Substitutions in an antibody Fv against the mitochondrial 10 kDa heat shock protein

Target, the mitochondrial 10 kDa heat shock protein: MAAAIKKIIPMLDRILIQRAEALTKTKGGIVLPEKSIGKVLEGTVVAVGPGARNASTGNHIPIGVKEGDRVLLPEFGGTKVNLEGDEKQELILFRESDILAKLE

Starting Fv, with VH and VL each numbered sequentially: VH: EVQLVESGGGLVQPGRSLRLSCAASGFTFDDHVMHWVRQAPGKGLEWVSGISASGSYRGYADSVKGRFTISRDNAKNSLYLQMNSLRAEDTALYYCAKLEITVYVLSFRFGVWGQGTMVTVSS VL: DIQMTQSPSSVSASVGDRVTITCRATQGSEYSLAWYQQKPGKAPKLLIYALDNLESGVPSRFSGSGSGTDFTLTISSLQPEDFATYYCQQGDFFDFTFGGGTKVEIK

Co-folded model of the target and the binder:
Amino acid sequence: MAAAIKKIIPMLDRILIQRAEALTKTKGGIVLPEKSIGKVLEGTVVAVGPGARNASTGNHIPIGVKEGDRVLLPEFGGTKVNLEGDEKQELILFRESDILAKLE
Amino acid sequence: EVQLVESGGGLVQPGRSLRLSCAASGFTFDDHVMHWVRQAPGKGLEWVSGISASGSYRGYADSVKGRFTISRDNAKNSLYLQMNSLRAEDTALYYCAKLEITVYVLSFRFGVWGQGTMVTVSS
Amino acid sequence: DIQMTQSPSSVSASVGDRVTITCRATQGSEYSLAWYQQKPGKAPKLLIYALDNLESGVPSRFSGSGSGTDFTLTISSLQPEDFATYYCQQGDFFDFTFGGGTKVEIK
């Protein structure tokens, strides 16, 4: 069927994220009002680029997240990736500076 | 080429603790999510725990949550499972497994497994 | 949690037979499904990922299919080395579920 699996390799400080669907509940199971849904988005890191280049040395500055890390994301921004029509998945490219927080 | 080798299994009494190790080679260990999967004698496969490549995020099956702790040492290419308050139902062969991800069709599977280390919890 | 129901739990078959194993999920994505083969005393071996993609080195007599919540592993002509236990699997980063297994035995 698929003879080869294409790979997305983020460039520079870009990070490929699988975004979770918008939350309607808190961790304790309390349903959030619709207004607050758009302010808190979670995602899981699928792939990371080598990092931005240091202007002085030309070396890459390593990105602070790795595969499997959970992160908080802004309500909007990033570039949606849907190359083969998998509309159920929300794969989004973000710059490292646009990631709000790493969850532990 | 790509290898996972578990160790640290043994016979222990209920309530005791045991620490499993998994030595990884043949790939860039700190770029990959790693997992433990177990199999009780004569039974099926059961996911136990996973850890992100950086070690910052950890997941656990409900059956082990609060008793088991997954960790990793990326400088030593090693994965660990600290098992506290062991119970008879924890008796199993414990596998170390590497998560494989396909991005265009997002899929998750275990492509590389160790041979397992046996943990027997018996009075 | 996604639950996986695998059937049959065992099947007795002869070399050359066509064998079909079914996996049903309470919630499914056709792209998250994988199939594993396990022989006694050995680690599981990945056969098929993303529903119908054969892992490198897996014979073409193995195939996967299905949609929605119903998935099938087919062995078109059973060989002596295929007597083993087979597992389906779904999951996402840190939430994995295996089917209960299907043992394929010599008749």

All structures and binding outcomes here are computational predictions, not measurements.

(1) The variant VH Y57R changes a CDR-H2 tyrosine that rests against target Arg70. It is predicted to impair binding, and the starting design remains the incumbent. The variant cannot be placed reliably on the target. Arginine probably gives up the ring's packing while bringing a positive charge near that of Arg70.

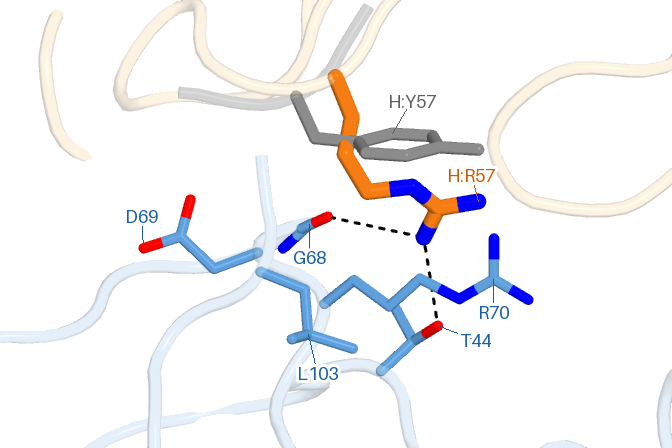
VH Y57R near target Asp69 and Arg70, with the old side chain in gray, the new one in orange and target residues in blue. Dashes in these pictures mark polar contacts in a single prediction; a bond that most other predictions lack is treated as absent in the text.

(2) VL F93W enlarges a CDR-L3 ring that contacts target Thr44, Val46 and Gly68. The substitution is predicted to improve binding and is carried forward. VL Trp93 keeps these contacts, extends to target Val45 and Glu67, and hydrogen-bonds to target Gln18. The indole likely suits this site because it covers more surface and supplies a donor that phenylalanine lacks.

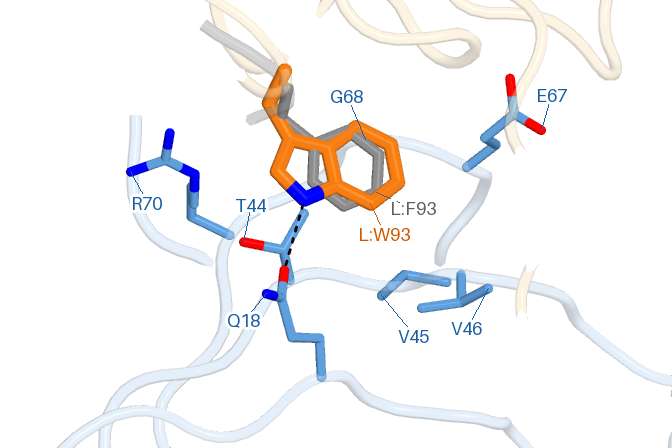
VL F93W with target Gln18, Thr44, Val45, Val46, Glu67 and Gly68.

(3) VL F94Q puts an amide in place of the neighboring ring, which lies against target Gly68. It is predicted to weaken binding greatly, so the incumbent stands. No dependable bound arrangement emerges. Glycine leaves its backbone open to a flat ring, and flexible glutamine may cover that surface poorly.

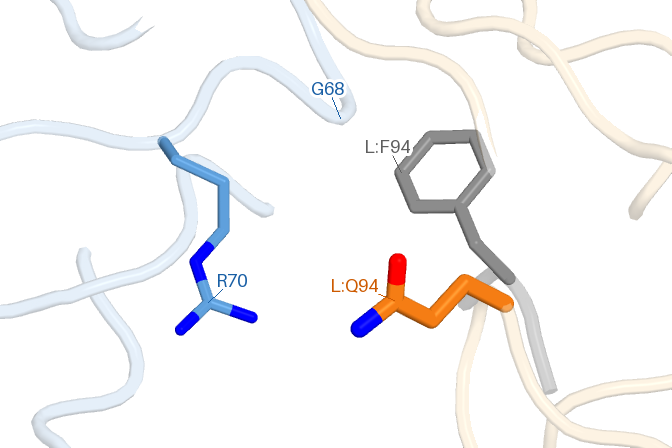
VL F94Q beside target Gly68 and Arg70.

(4) VL F94Y adds a hydroxyl to the same ring over target Gly68. This variant is predicted to strengthen binding and becomes the incumbent. VL Tyr94 retains the packing and forms a hydrogen bond to the backbone of Gly68. The gain plausibly comes from adding a polar anchor while preserving the aromatic contact.

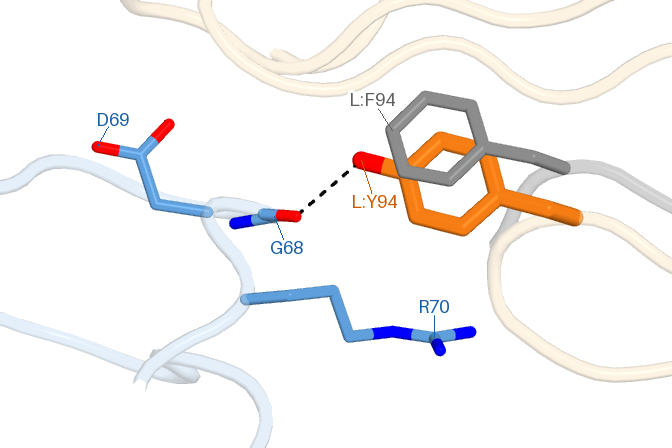
VL F94Y beside target Gly68, Asp69 and Arg70.

(5) VL Y94S exchanges that tyrosine, which both covers and hydrogen-bonds to target Gly68, for serine. The change is predicted to impair binding severely, and tyrosine stays. The variant's position on the target is uncertain. A hydroxyl alone appears insufficient, perhaps because serine has neither the ring's surface nor its reach.

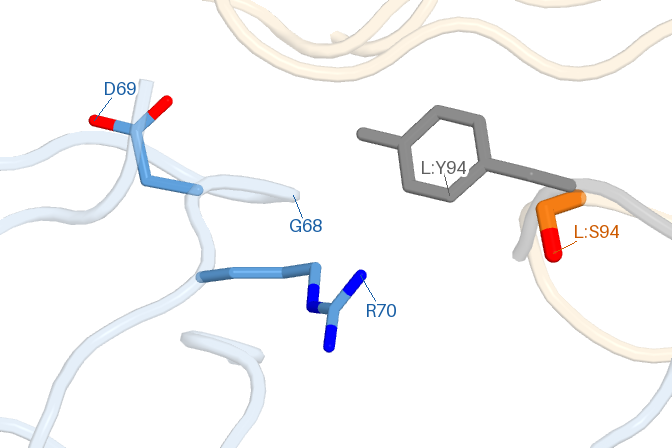
VL Y94S near target Gly68, Asp69 and Arg70.

(6) VH L106S and VH F108A together shorten two CDR-H3 side chains: Leu106 leans on target Gln18, which Phe108 only grazes. The pair is predicted to weaken binding sharply and is dropped. No reliable complex is obtained. Losing hydrophobic bulk may remove packing or alter the loop's shape, but the effect cannot be assigned to either substitution.

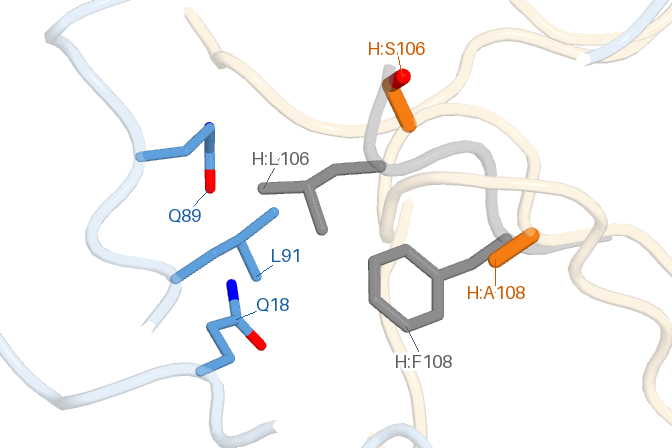
VH L106S and F108A, overlaid on the incumbent's pose, with target Gln18, Gln89 and Leu91.

(7) VH S52R replaces a CDR-H2 serine that sits against target Gly68 and Asp69 and hydrogen-bonds to the latter. It is predicted to impair binding greatly, leaving the incumbent in place. The new contacts cannot be established. Although its charge complements Asp69, arginine is probably too large for a position so close to the target.

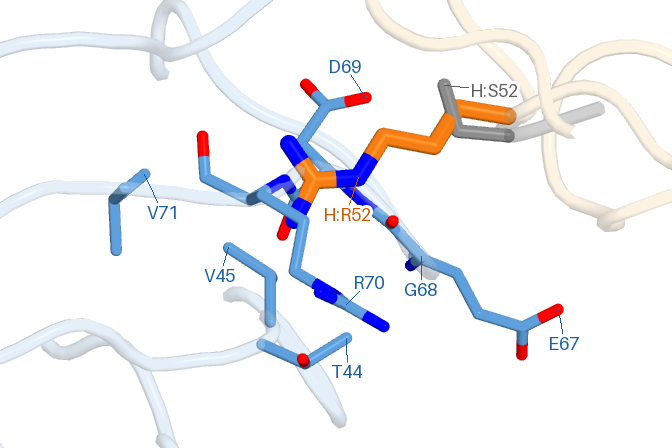
VH S52R, overlaid on the incumbent's pose, with target Glu67, Gly68, Asp69 and Arg70.

(8) VH D31W alters a CDR-H1 aspartate that, in the incumbent, only brushes target Lys66 and Glu67. The variant is predicted to weaken binding severely and is not kept. Its placement is unresolved, and the incumbent's light contacts do not explain so large a loss. VH Asp31 does form a salt bridge with Lys66 in the starting design, so its charge may matter, or the indole may not fit.

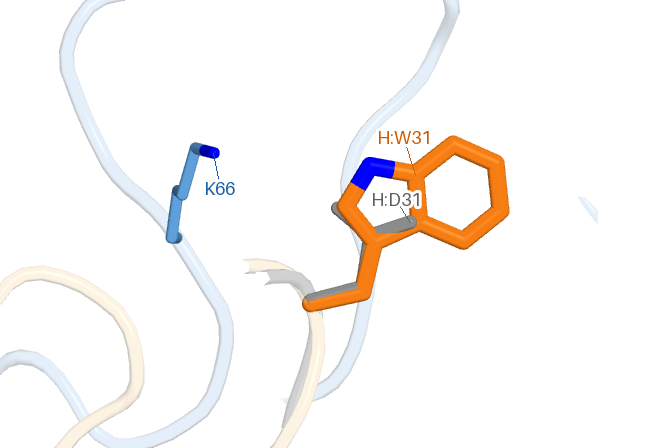
VH D31W, overlaid on the incumbent's pose, beside target Lys66.

(9) VH R58T in CDR-H2 and VH E100S in CDR-H3 remove charged side chains that have no persistent contact with the target. Together they are predicted to leave binding about the same, and neither is adopted. The new residues also make no lasting contact, consistent with both positions lying outside the binding surface.

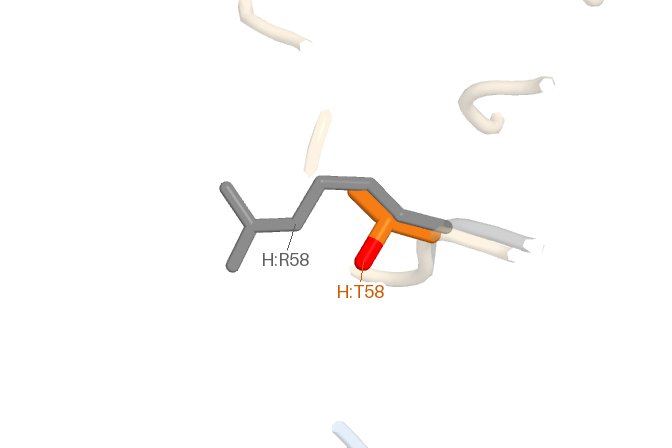
VH R58T, with no target residue near enough to be drawn.

(10) VH I101L and VH T102G change adjacent CDR-H3 residues that touch target Glu67 and Ile5, respectively. The variant is predicted to improve binding, and both substitutions enter the incumbent. VH Leu101 still meets Glu67, whereas Gly102 has no stable contact. Further along the loop, contacts seen in the starting design return: VH Tyr104 lies against target Lys7 and Ile8, and VH Leu106 makes a backbone hydrogen bond to target Gln89. Glycine may let the loop settle, or leucine may reposition it; their contributions are not separated.

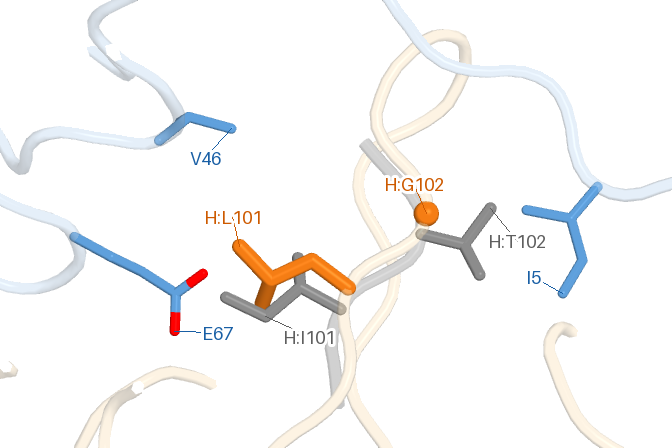
VH I101L and T102G with target Ile5, Val46 and Glu67.

(11) VH V33N replaces a CDR-H1 valine that packs against target Glu67 and makes a backbone hydrogen bond to it. This is predicted to impair binding greatly, so valine is retained. VH Asn33 preserves the hydrogen bond but loses the packing, and VL Tyr94 no longer rests on target Gly68. The branched, nonpolar valine may help seat this target segment against both chains.

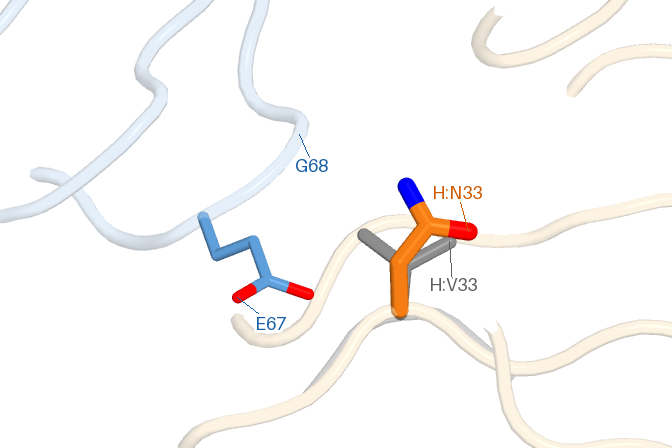
VH V33N beside target Glu67 and Gly68.

(12) VL L54A trims a CDR-L2 leucine in marginal contact with target Ala2. Binding is predicted to be essentially unchanged, and the incumbent is kept. VL Ala54 makes no consistent contact, while VH Tyr104 now reaches target Glu84 and VL Asn53 reaches target Met1. These shifts seem to count for little overall.

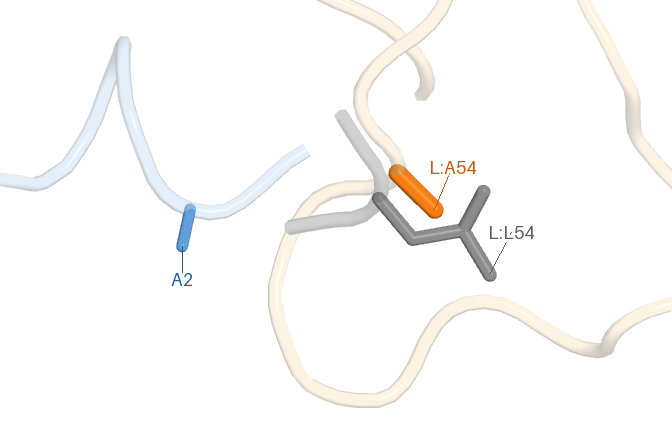
VL L54A near target Ala2.

(13) VH S56D introduces a carboxylate where a CDR-H2 serine hydrogen-bonds to target Asp69. It is predicted to have little effect on binding and is not carried forward. VH Asp56 contacts target Lys102 and forms a salt bridge with it, but also lies close to the negative charges of target Asp69 and Glu104. The new attraction may be offset by repulsion and the lost hydrogen bond.

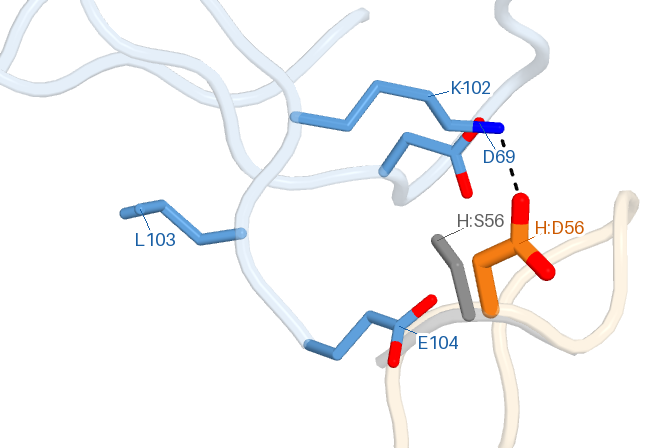
VH S56D with target Asp69, Lys102 and Glu104.

(14) VH S52N is combined with VL W93N. The serine engages target Gly68 and Asp69, while the tryptophan hydrogen-bonds to target Gln18 and covers target Thr44 to Val46, Glu67 and Gly68. The combination is predicted to weaken binding greatly and is discarded. It yields no trustworthy bound structure. Loss of the broad indole surface, crowding at VH position 52, or both could be responsible.

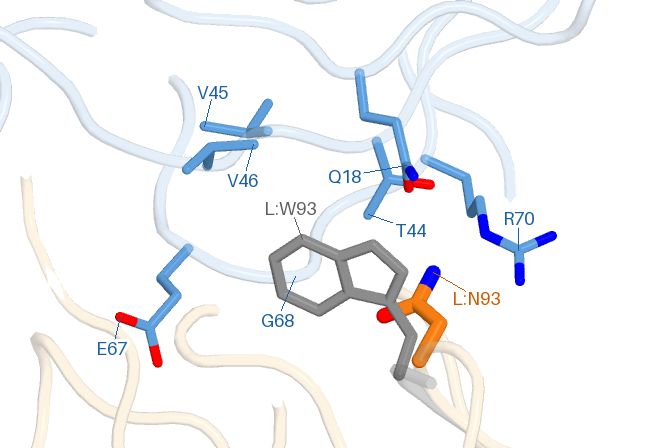
VL W93N, overlaid on the incumbent's pose, with target Gln18, Thr44, Val46 and Gly68.

(15) VH S52D and VH Y57F change the serine bonded to target Asp69 and a tyrosine that now hydrogen-bonds to target Arg70 and lies against it and target Glu104. The variant is predicted to impair binding severely, and the incumbent stands. VH Asp52 still touches target Gly68 and Asp69, but sets its negative charge beside the latter. VH Phe57 keeps only the packing with Arg70. Repulsion and lost hydrogen bonds are likely causes, though neither substitution is tested alone.

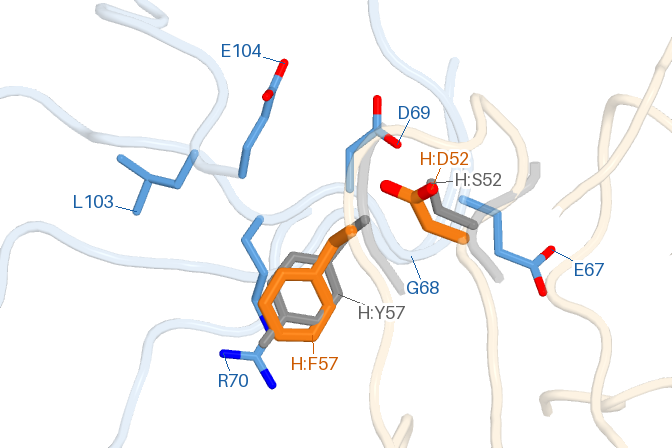
VH S52D and Y57F with target Gly68, Asp69, Arg70 and Glu104.

(16) VH S52K places lysine at the serine that adjoins target Gly68 and hydrogen-bonds to target Asp69. It is predicted to weaken binding sharply, and serine remains. No well-defined complex results. As with arginine, a complementary charge apparently cannot compensate for a long side chain in a site that suits a small hydroxyl.

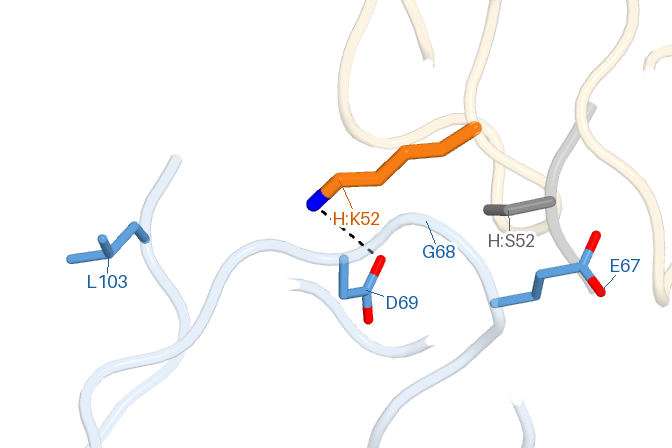
VH S52K near target Glu67, Gly68 and Asp69.

The best design overall is variant 10, carrying VL F93W, VL F94Y, VH I101L and VH T102G. This set is predicted to strengthen binding greatly over the starting design, with moderate confidence in the modelled interface.

Final Fv: VH: EVQLVESGGGLVQPGRSLRLSCAASGFTFDDHVMHWVRQAPGKGLEWVSGISASGSYRGYADSVKGRFTISRDNAKNSLYLQMNSLRAEDTALYYCAKLELGVYVLSFRFGVWGQGTMVTVSS VL: DIQMTQSPSSVSASVGDRVTITCRATQGSEYSLAWYQQKPGKAPKLLIYALDNLESGVPSRFSGSGSGTDFTLTISSLQPEDFATYYCQQGDWYDFTFGGGTKVEIK

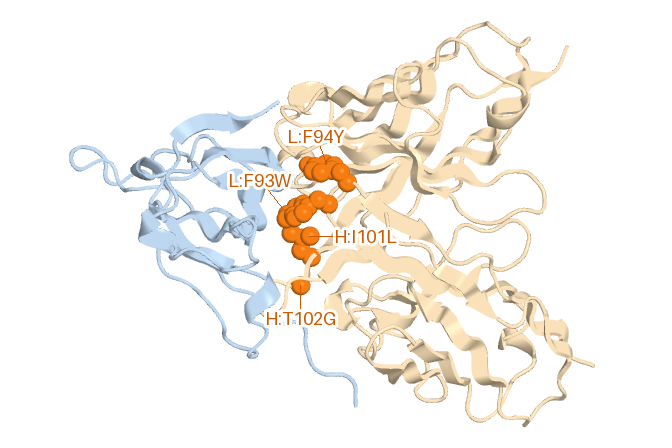
The final complex, with the target in pale blue, the Fv in pale orange and side chains that differ from the start as orange spheres.

The predictions favor a binder that fits closely around target Lys66 to Arg70. In VL, this calls for aromatic side chains that also form hydrogen bonds: tryptophan at 93, spanning target Thr44 to Val46 and reaching Gln18, and tyrosine at 94, over target Gly68. In VH, they favor aspartate at 31 near target Lys66, nonpolar valine at 33 against target Glu67, a small serine at 52 bonded to target Asp69, and tyrosine at 57 along target Arg70. VH Val103, Tyr104 and Leu106 extend the modelled interface to target Lys6 to Ile8, Gln18 and Gln89, with VH Leu101 and Gly102 preferred as a pair.

The predictions disfavor long, positive side chains at VH 52 and 57, tryptophan at VH 31, asparagine at VH 33, loss of the ring at VL 94, and shortening VH 106 and 108 together. The changes tried at VH 56, 58 and 100 and at VL 54 are tolerated without predicted benefit. Throughout, close packing and well-placed hydrogen bonds appear to serve this target better than added charge.